# Antibody substitutions against a YdbC family protein

The target is a YdbC family protein from Bacillota, possibly one domain of it: MNKFKYEIKKHIGIISTSSDEKVATEVNIISYNDAPEKVDIRSWNKETGRMYKGIALTYSEAQTLKDLLSNLEEN

The starting antibody Fv, with heavy (H:) and light (L:) chains each numbered sequentially: VH: QVQLQQSGPELVRPGVSVKISCKGSGYSFTNYFMHWVKQSHAESLEWIGVINTDNRKTNYNQKFKDKATMTVDISSSTAYLELARLTSEDSAIYYCAREEPFLNAFQYWGQGTLVTVSS VL: DIVMTQTPKFLLVSAGDKVTITCKASQSVDDDVTWYQQKPGQSPKLLIYYASNRHTGVPDRFTGSGYGTDFTFTISTVQAEDLAVYFCQQLYSDPLTFGGGTKVEIK

Modelled complex:
């Protein structure tokens, strides 16, 4: 893939941060290669902006995930 | 075609610095992270660090923090690795490598730059 | 730092033999393991990414597997052109780290 780009349209929030605060797992609204926006859940290196493995969901999938997570029992 | 072309071999004395170049062609240089890797011998690869070619932010392997400096010149699509205060332990082949985020792998590597620090 | 312990360090095999190389990570790296081949005088070449996915153009005899800490790379029927050093690499967290390499020679 000789042309790769993304644009973070909106920062939703931080799920967790590593103990050295260099890596954060975030929820963002992202467009990859000018494609329609996705709800992106992924870890980022906050010093460099490197993206790590994650998942990009359609809005519909994210709403389904929200419903599923609302059924979690607190441990 | 994606190509990473590195500068030629360096033979230097201890205590000086060397600056290695890596020119990327065939792709949008600022859309991909550039990594540097040291190969001291055939069975020893060490990650030096990564530079965000768009905003120039870096993350170094702590082992190399006081040895290596990574920079880029966006106008020439070229990444640089500077090695300071060279010793015989710095003699190695140095590679640039482009990160492939969807693959989480280094698909494209430069040809390597041999640095030899003479005694 | 995540240590990638790669074994064996050296294999001398005959053409047609099965080659098995393992990497053990000092902590879980999920499936963020990549395998490279480095032939003499060449740069490393990507073979396997995400533990088990062959890169485009890589022959079927090269396979990878694993998740978590234990990873395996196999050449099902080694050929003369497979003479190389093979490396695993974790890309789960910085600093990125490589295994110590496995030199495969064909007798």
């Amino acid at each position: 893939m000789n042309k790769f780009k993304y644009e973070i349209k909106k920062h939703i929030g931080i799920i967790s941060t590593s103990s050295d605060e260099k890596v954060a797992t975030e929820v963002n609204i992202i467009s990859y290669n000018d494609a329609p926006e996705k709800v992106d859940i992924r870890s980022w290196n906050k010093e460099t902006g490197r993206m790590y493995k994650g998942i990009a969901l359609t809005y519909s999938e994210a709403q389904t995930l929200k419903d599923l997570l609302s059924n979690l029992e607190e441990n | 075609q994606v190509q990473l072309q590195q500068s030629g071999p360096e033979l230097v004395r201890p205590g000086v610095s060397v600056k290695i170049s890596c020119k990327g062609s065939g792709y949008s240089f600022t859309n991909y992270f550039m990594h540097w890797v040291k190969q001291s011998h055939a069975e020893s690869l060490e990650w030096i660090g990564v530079i965000n070619t768009d905003n120039r932010k870096t993350n170094y392997n702590q082992k190399f923090k006081d040895k290596a400096t990574m920079t880029v010149d966006i106008s020439s699509s070229t990444a640089y690795l500077e090695l300071a205060r060279l010793t015989s332990e710095d003699s190695a082949i140095y590679y640039c490598a482009r990160e492939e985020p969807f693959l989480n792998a280094f698909q494209y590597w430069g040809q390597g730059t041999l640095v030899t620090v003479s005694s | 730092d995540i240590v990638m312990t790669q074994t064996p360090k050296f294999l001398l095999v005959s053409a047609g033999d099965k080659v098995t190389i393992t990497c053990k990570a000092s902590q879980s790296v999920d499936d963020d393991v990549t395998w490279y081949q480095q032939k003499p005088g060449q740069s490393p070449k990507l073979l396997i990414y995400y533990a088990s996915n062959r890169h485009t153009g890589v022959p079927d005899r090269f396979t990878g597997s694993g998740y978590g800490t234990d990873f395996t790379f196999t050449i099902s029927t080694v050929q003369a052109e497979d003479l190389a050093v093979y490396f695993c690499q974790q890309l789960y967290s910085d600093p990125l780290t490589f295994g110590g390499g496995t030199k495969v020679e064909i007798k």

All structures and binding effects here are computed, not measured, and may be mistaken.

## Variant 1

What happens when H:N59V in CDR-H2 is combined with L:Y50Q in CDR-L2?

Predicted binding is essentially unchanged, so the starting design stays. The pair trades an amide for a hydrophobic branch and an aromatic ring for an amide. Neither design settles reliably on the target, so there are no contacts to compare.

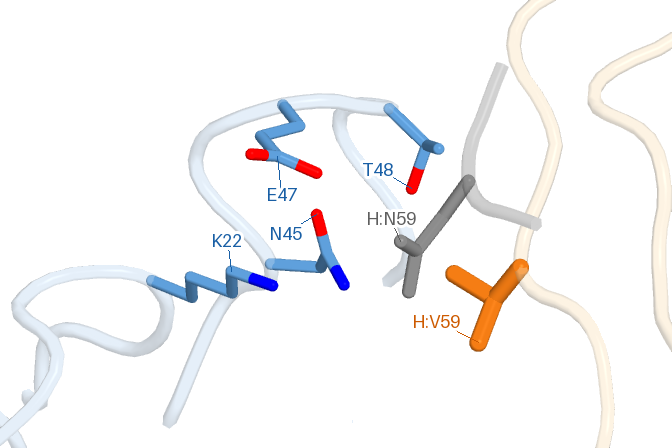
H:N59V beside the target's Lys22, Asn45, Glu47 and Thr48, with the old side chain gray, the new one orange and target residues blue. In every panel, a dashed line is a polar contact in that particular model; the text counts only contacts that most of the models share.

## Variant 2

How does H:S28T, in CDR-H1, affect the starting design?

It leaves predicted binding about where it was and is not kept. Threonine retains serine's hydroxyl and adds a methyl group, but the antibody's placement remains uncertain.

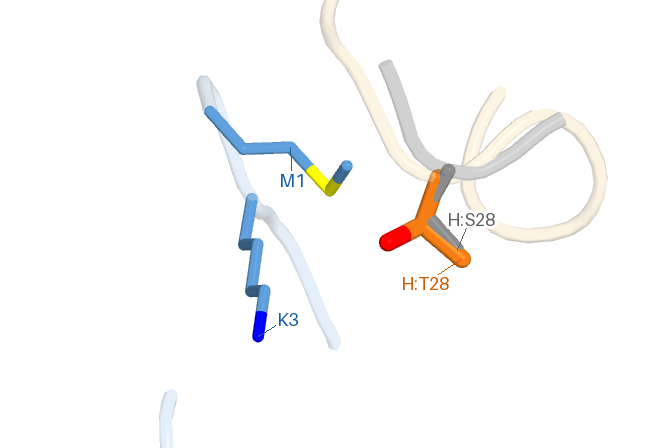
H:S28T with the target's Met1 and Lys3.

## Variant 3

What comes of pairing H:F102Y in CDR-H3 with L:Y50N in CDR-L2?

Computed binding goes down, and both are dropped. One ring gains a hydroxyl while the other gives way to a short amide. With no dependable model of the complex, the loss cannot be traced to either.

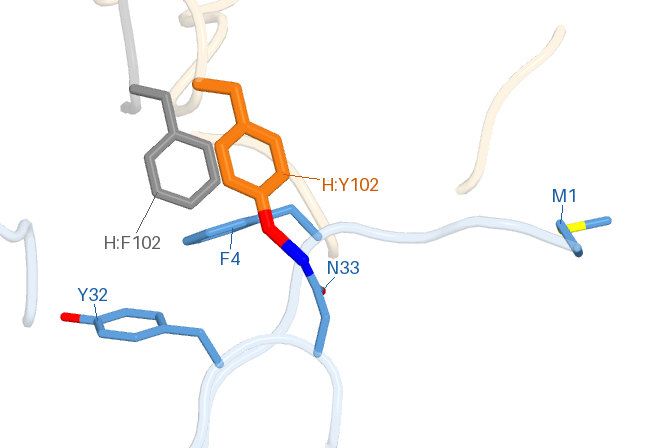
H:F102Y with the target's Met1, Phe4, Tyr32 and Asn33.

## Variant 4

What does H:F102G do on its own?

Predicted binding is reduced, so H:Phe102 stays. Glycine removes a large hydrophobic surface and makes the loop more flexible. Either could be costly, but neither design offers trustworthy contacts to decide the matter.

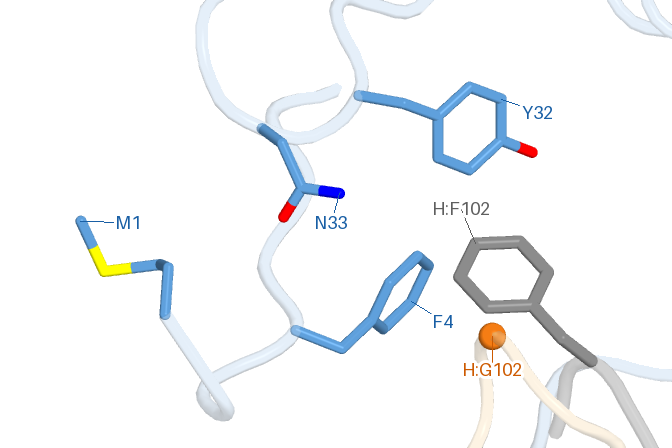
H:F102G with the target's Met1, Phe4, Tyr32 and Asn33.

## Variant 5

How does the design respond to H:F33Y in CDR-H1?

Computed binding falls, and the starting design remains the best design so far. The added hydroxyl needs room and, if buried, a hydrogen-bond partner. It may lack these, though the placement is too uncertain to tell.

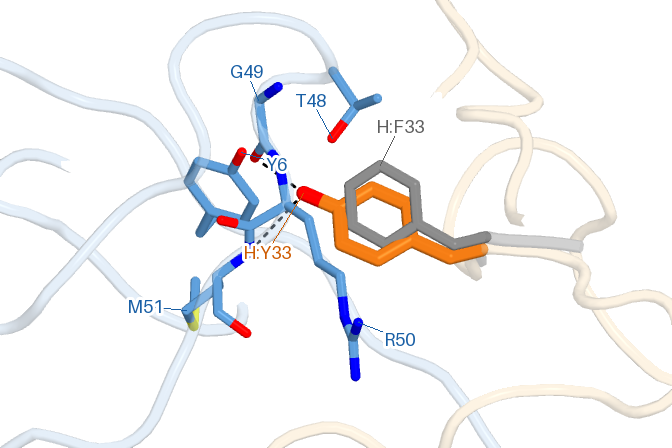
H:F33Y with the target's Tyr6, Thr48, Gly49, Arg50 and Met51.

## Variant 6

What is the effect of L:L91T in CDR-L3?

Predicted binding is improved, making this the best design so far. The complex can now be modelled with confidence, yet L:Thr91 has no consistent contact with the target. The smaller, more polar residue may act indirectly, perhaps through the packing of neighbouring loops.

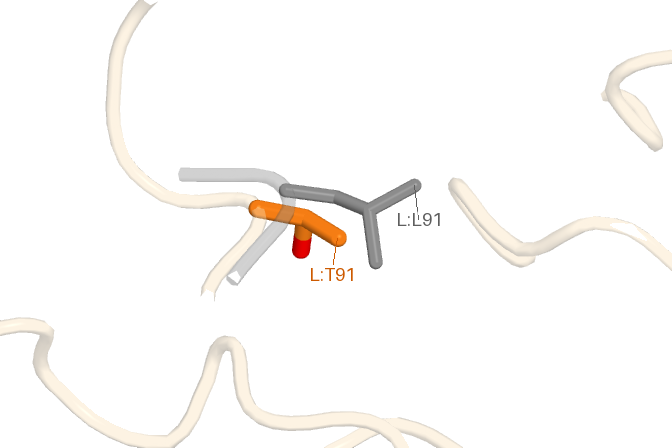
L:L91T, with no target residue near enough to be drawn.

## Variant 7

With L:Thr91 in place, what does H:N31S in CDR-H1 do?

Computed binding goes up sharply, and the substitution is carried forward. Like the asparagine before it, H:Ser31 lies against the target's Phe4 and hydrogen-bonds to its backbone. The new contact is nearby, where H:Ser28 now rests on the target's Lys3. The shorter side chain plausibly lets the loop fit closer to the target's N-terminus while preserving the hydrogen bond.

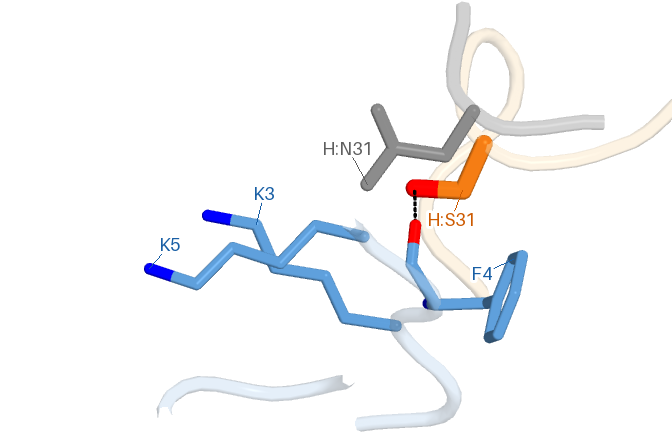
H:N31S with the target's Lys3, Phe4 and Lys5.

## Variant 8

What follows from H:Y27N in CDR-H1 together with H:V50D in CDR-H2?

Predicted binding is greatly reduced, and neither is kept. Previously H:Tyr27 lay against the target's Asn2 and H:Val50 against its Arg50; now the antibody has no reliable placement. Aspartate might seem a natural partner for arginine, but burying a charge can be expensive. Losing the tyrosine ring could equally be responsible.

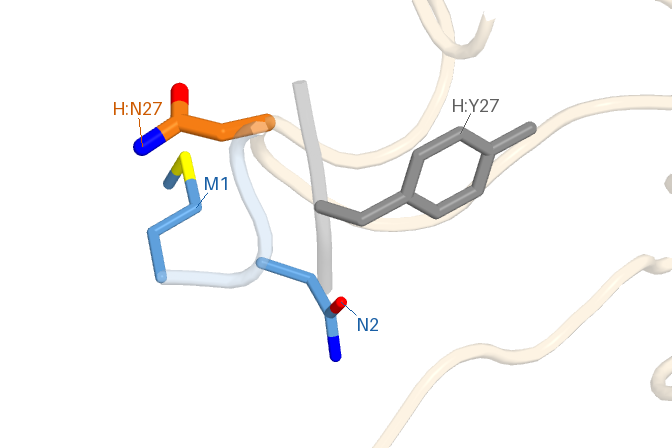
H:Y27N, laid onto the earlier design's pose, with the target's Met1 and Asn2.

## Variant 9

How does H:S28T fare alongside L:D94E in CDR-L3?

The pair improves predicted binding and joins the best design so far. H:Thr28 does what serine did, forming a backbone-to-backbone hydrogen bond with the target's Asn2 and touching Lys3. L:Glu94 keeps the salt bridge to the target's Arg50 and adds a hydrogen bond to Asn45, presumably through its longer reach.

That bond is a tempting explanation, but neither substitution is tested alone in this background.

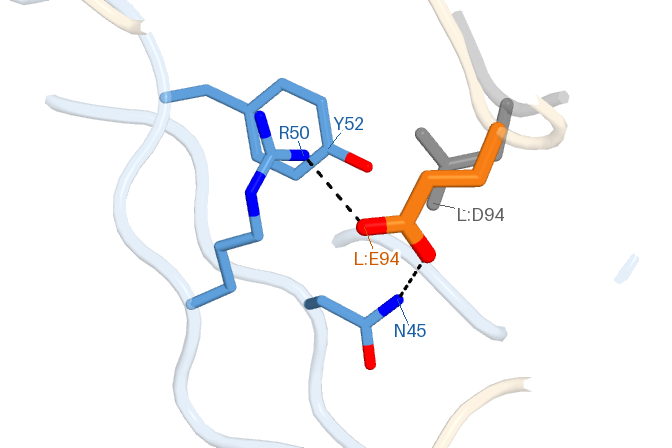
L:D94E with the target's Asn45, Arg50 and Tyr52.

## Variant 10

What happens with H:S31D in CDR-H1?

Computed binding goes down, so serine stays. H:Asp31 preserves both the packing and the backbone hydrogen bond with the target's Phe4, and L:Glu94 gains a hydrogen bond to the target's Tyr52. However, H:Thr28 loses touch with the target's Lys3. Asparagine and aspartate both do less well than serine here, and both lack that neighbouring contact, suggesting that small size matters.

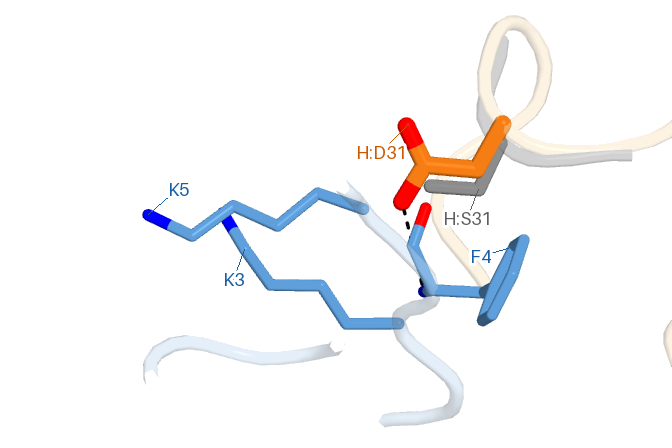
H:S31D with the target's Lys3, Phe4 and Lys5.

## Variant 11

What is the result of H:N55S in CDR-H2?

Predicted binding is practically unchanged, and H:Asn55 is retained. Both side chains only graze the target's Thr48, so exchanging one small polar group for another probably has little to disturb.

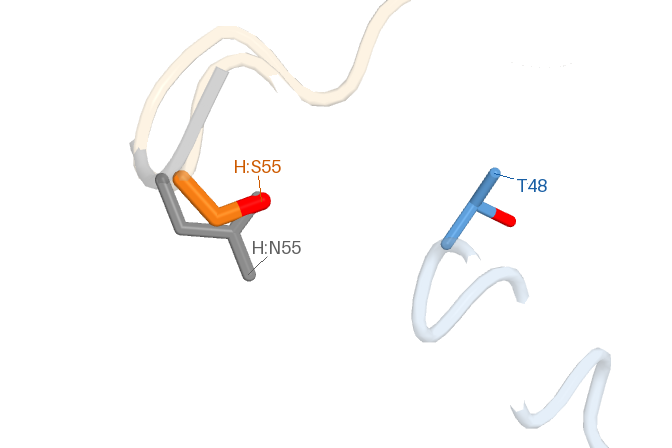
H:N55S with the target's Thr48.

## Variant 12

What do H:Y27S in CDR-H1 and H:F102V in CDR-H3 do together?

Computed binding drops steeply, and the variant is set aside. H:Tyr27 had contacted the target's Asn2, while H:Phe102 nestled among its Phe4, Tyr32, Arg42 and Met51. With both rings gone, no convincing complex emerges. Valine is probably too small to span that patch, consistent with the loss from glycine in variant 4, but the serine may contribute too.

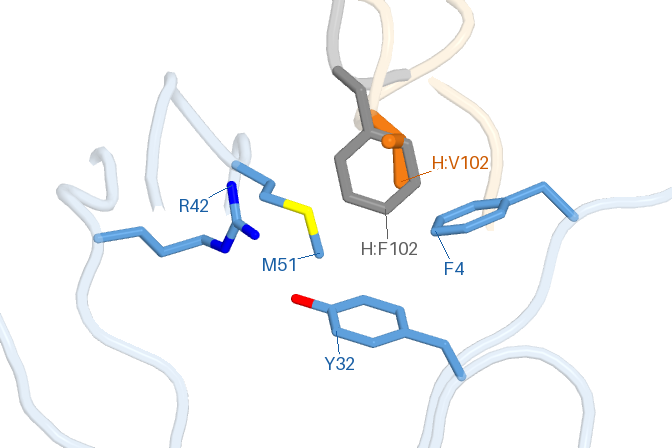
H:F102V with the target's Phe4, Tyr32, Arg42 and Met51.

## Variant 13

How do H:Y32L in CDR-H1 and H:N59D in CDR-H2 affect the design?

Predicted binding is reduced by a wide margin, so both are discarded. H:Tyr32 had hydrogen-bonded to the backbone of the target's Met1 and Lys3 and lain against Asn2 and Phe4. Leucine, which has no hydroxyl, keeps only the Phe4 contact. Position H:59 merely brushes the target's Asn45 and Thr48 in either form.

Elsewhere, H:Thr28 leaves the target's Lys3, H:Asn104 trades its hydrogen bond to the target's Met51 backbone for one to Arg50, and L:Glu94 gains one to the target's Tyr52. Losing the tyrosine looks the likelier cause, although the new charge cannot be ruled out.

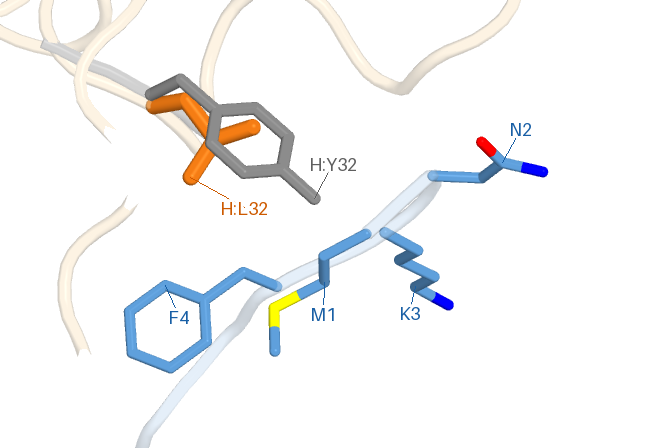
H:Y32L with the target's Met1, Asn2, Lys3 and Phe4.

## Variant 14

What does H:E99H in CDR-H3 bring about?

Computed binding goes down heavily, and the glutamate stays. H:Glu99 had lain along the target's Arg50 and formed a salt bridge with it. Histidine cannot supply that negative charge, and the variant has no dependable position on the target. This single substitution suggests that the charge pair anchors the interface.

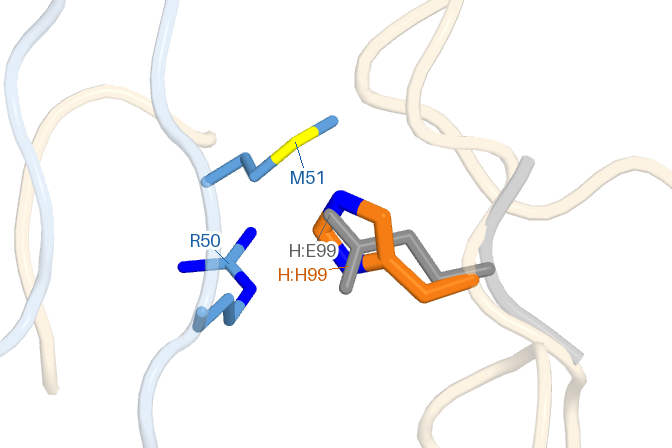
H:E99H, laid onto the earlier design's pose, with the target's Arg50 and Met51.

## Variant 15

How does H:N104Y in CDR-H3 turn out?

Predicted binding is reduced, and the substitution is not kept. H:Asn104 had hydrogen-bonded to the backbone of the target's Met51. Tyrosine instead bonds to the target's Arg42 and the Tyr52 backbone, and lies across Met51, Tyr52 and Lys53. Meanwhile H:Phe102 loses its contact with the target's Arg42. The bulky ring may unsettle its neighbour's fit, costing more than the added contacts return.

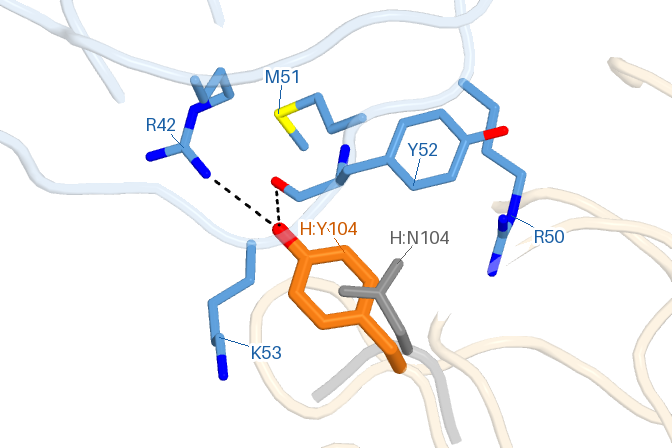
H:N104Y with the target's Arg42, Arg50, Met51, Tyr52 and Lys53.

## The final design

Variant 9 is the overall best, carrying H:S28T, H:N31S, L:L91T and L:D94E. Its predicted binding is greatly improved over the start, and its interface is modelled confidently.

Its sequence is: VH: QVQLQQSGPELVRPGVSVKISCKGSGYTFTSYFMHWVKQSHAESLEWIGVINTDNRKTNYNQKFKDKATMTVDISSSTAYLELARLTSEDSAIYYCAREEPFLNAFQYWGQGTLVTVSS VL: DIVMTQTPKFLLVSAGDKVTITCKASQSVDDDVTWYQQKPGQSPKLLIYYASNRHTGVPDRFTGSGYGTDFTFTISTVQAEDLAVYFCQQTYSEPLTFGGGTKVEIK

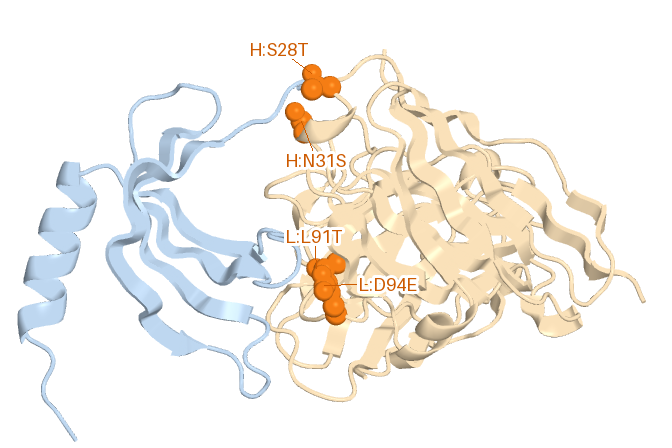
The whole final complex, with the target pale blue, the binder pale orange and side chains that differ from the start as orange spheres.

## What this target wants

At the target's N-terminus, the predictions favor a close-fitting CDR-H1. H:Gly26 and H:Thr28 bond through their backbones to the target's Asn2, and a small serine suits H:31. Tyrosines at H:27 and H:32 seem worth keeping, though each is replaced only in paired substitutions. Beside them, the patch around the target's Phe4 and Met51 takes a large aromatic at H:102, with H:Pro101 also touching Phe4.

The target's basic residues call for acidic partners: H:Glu99 and L:Glu94 for Arg50, and L:Asp31 and L:Asp32 for Lys53, which L:Tyr50 also contacts. H:Phe33, H:Asn52 and H:Lys57 meet the target's loop around Thr48. A compact asparagine suits H:104, and threonine is preferred to leucine at L:91, apparently indirectly.

The predictions argue against removing the charge at H:99, stripping out the aromatic rings, adding a hydroxyl to H:Phe33, or enlarging H:31 or H:104. Extra contacts alone do not ensure better computed binding when existing ones are lost.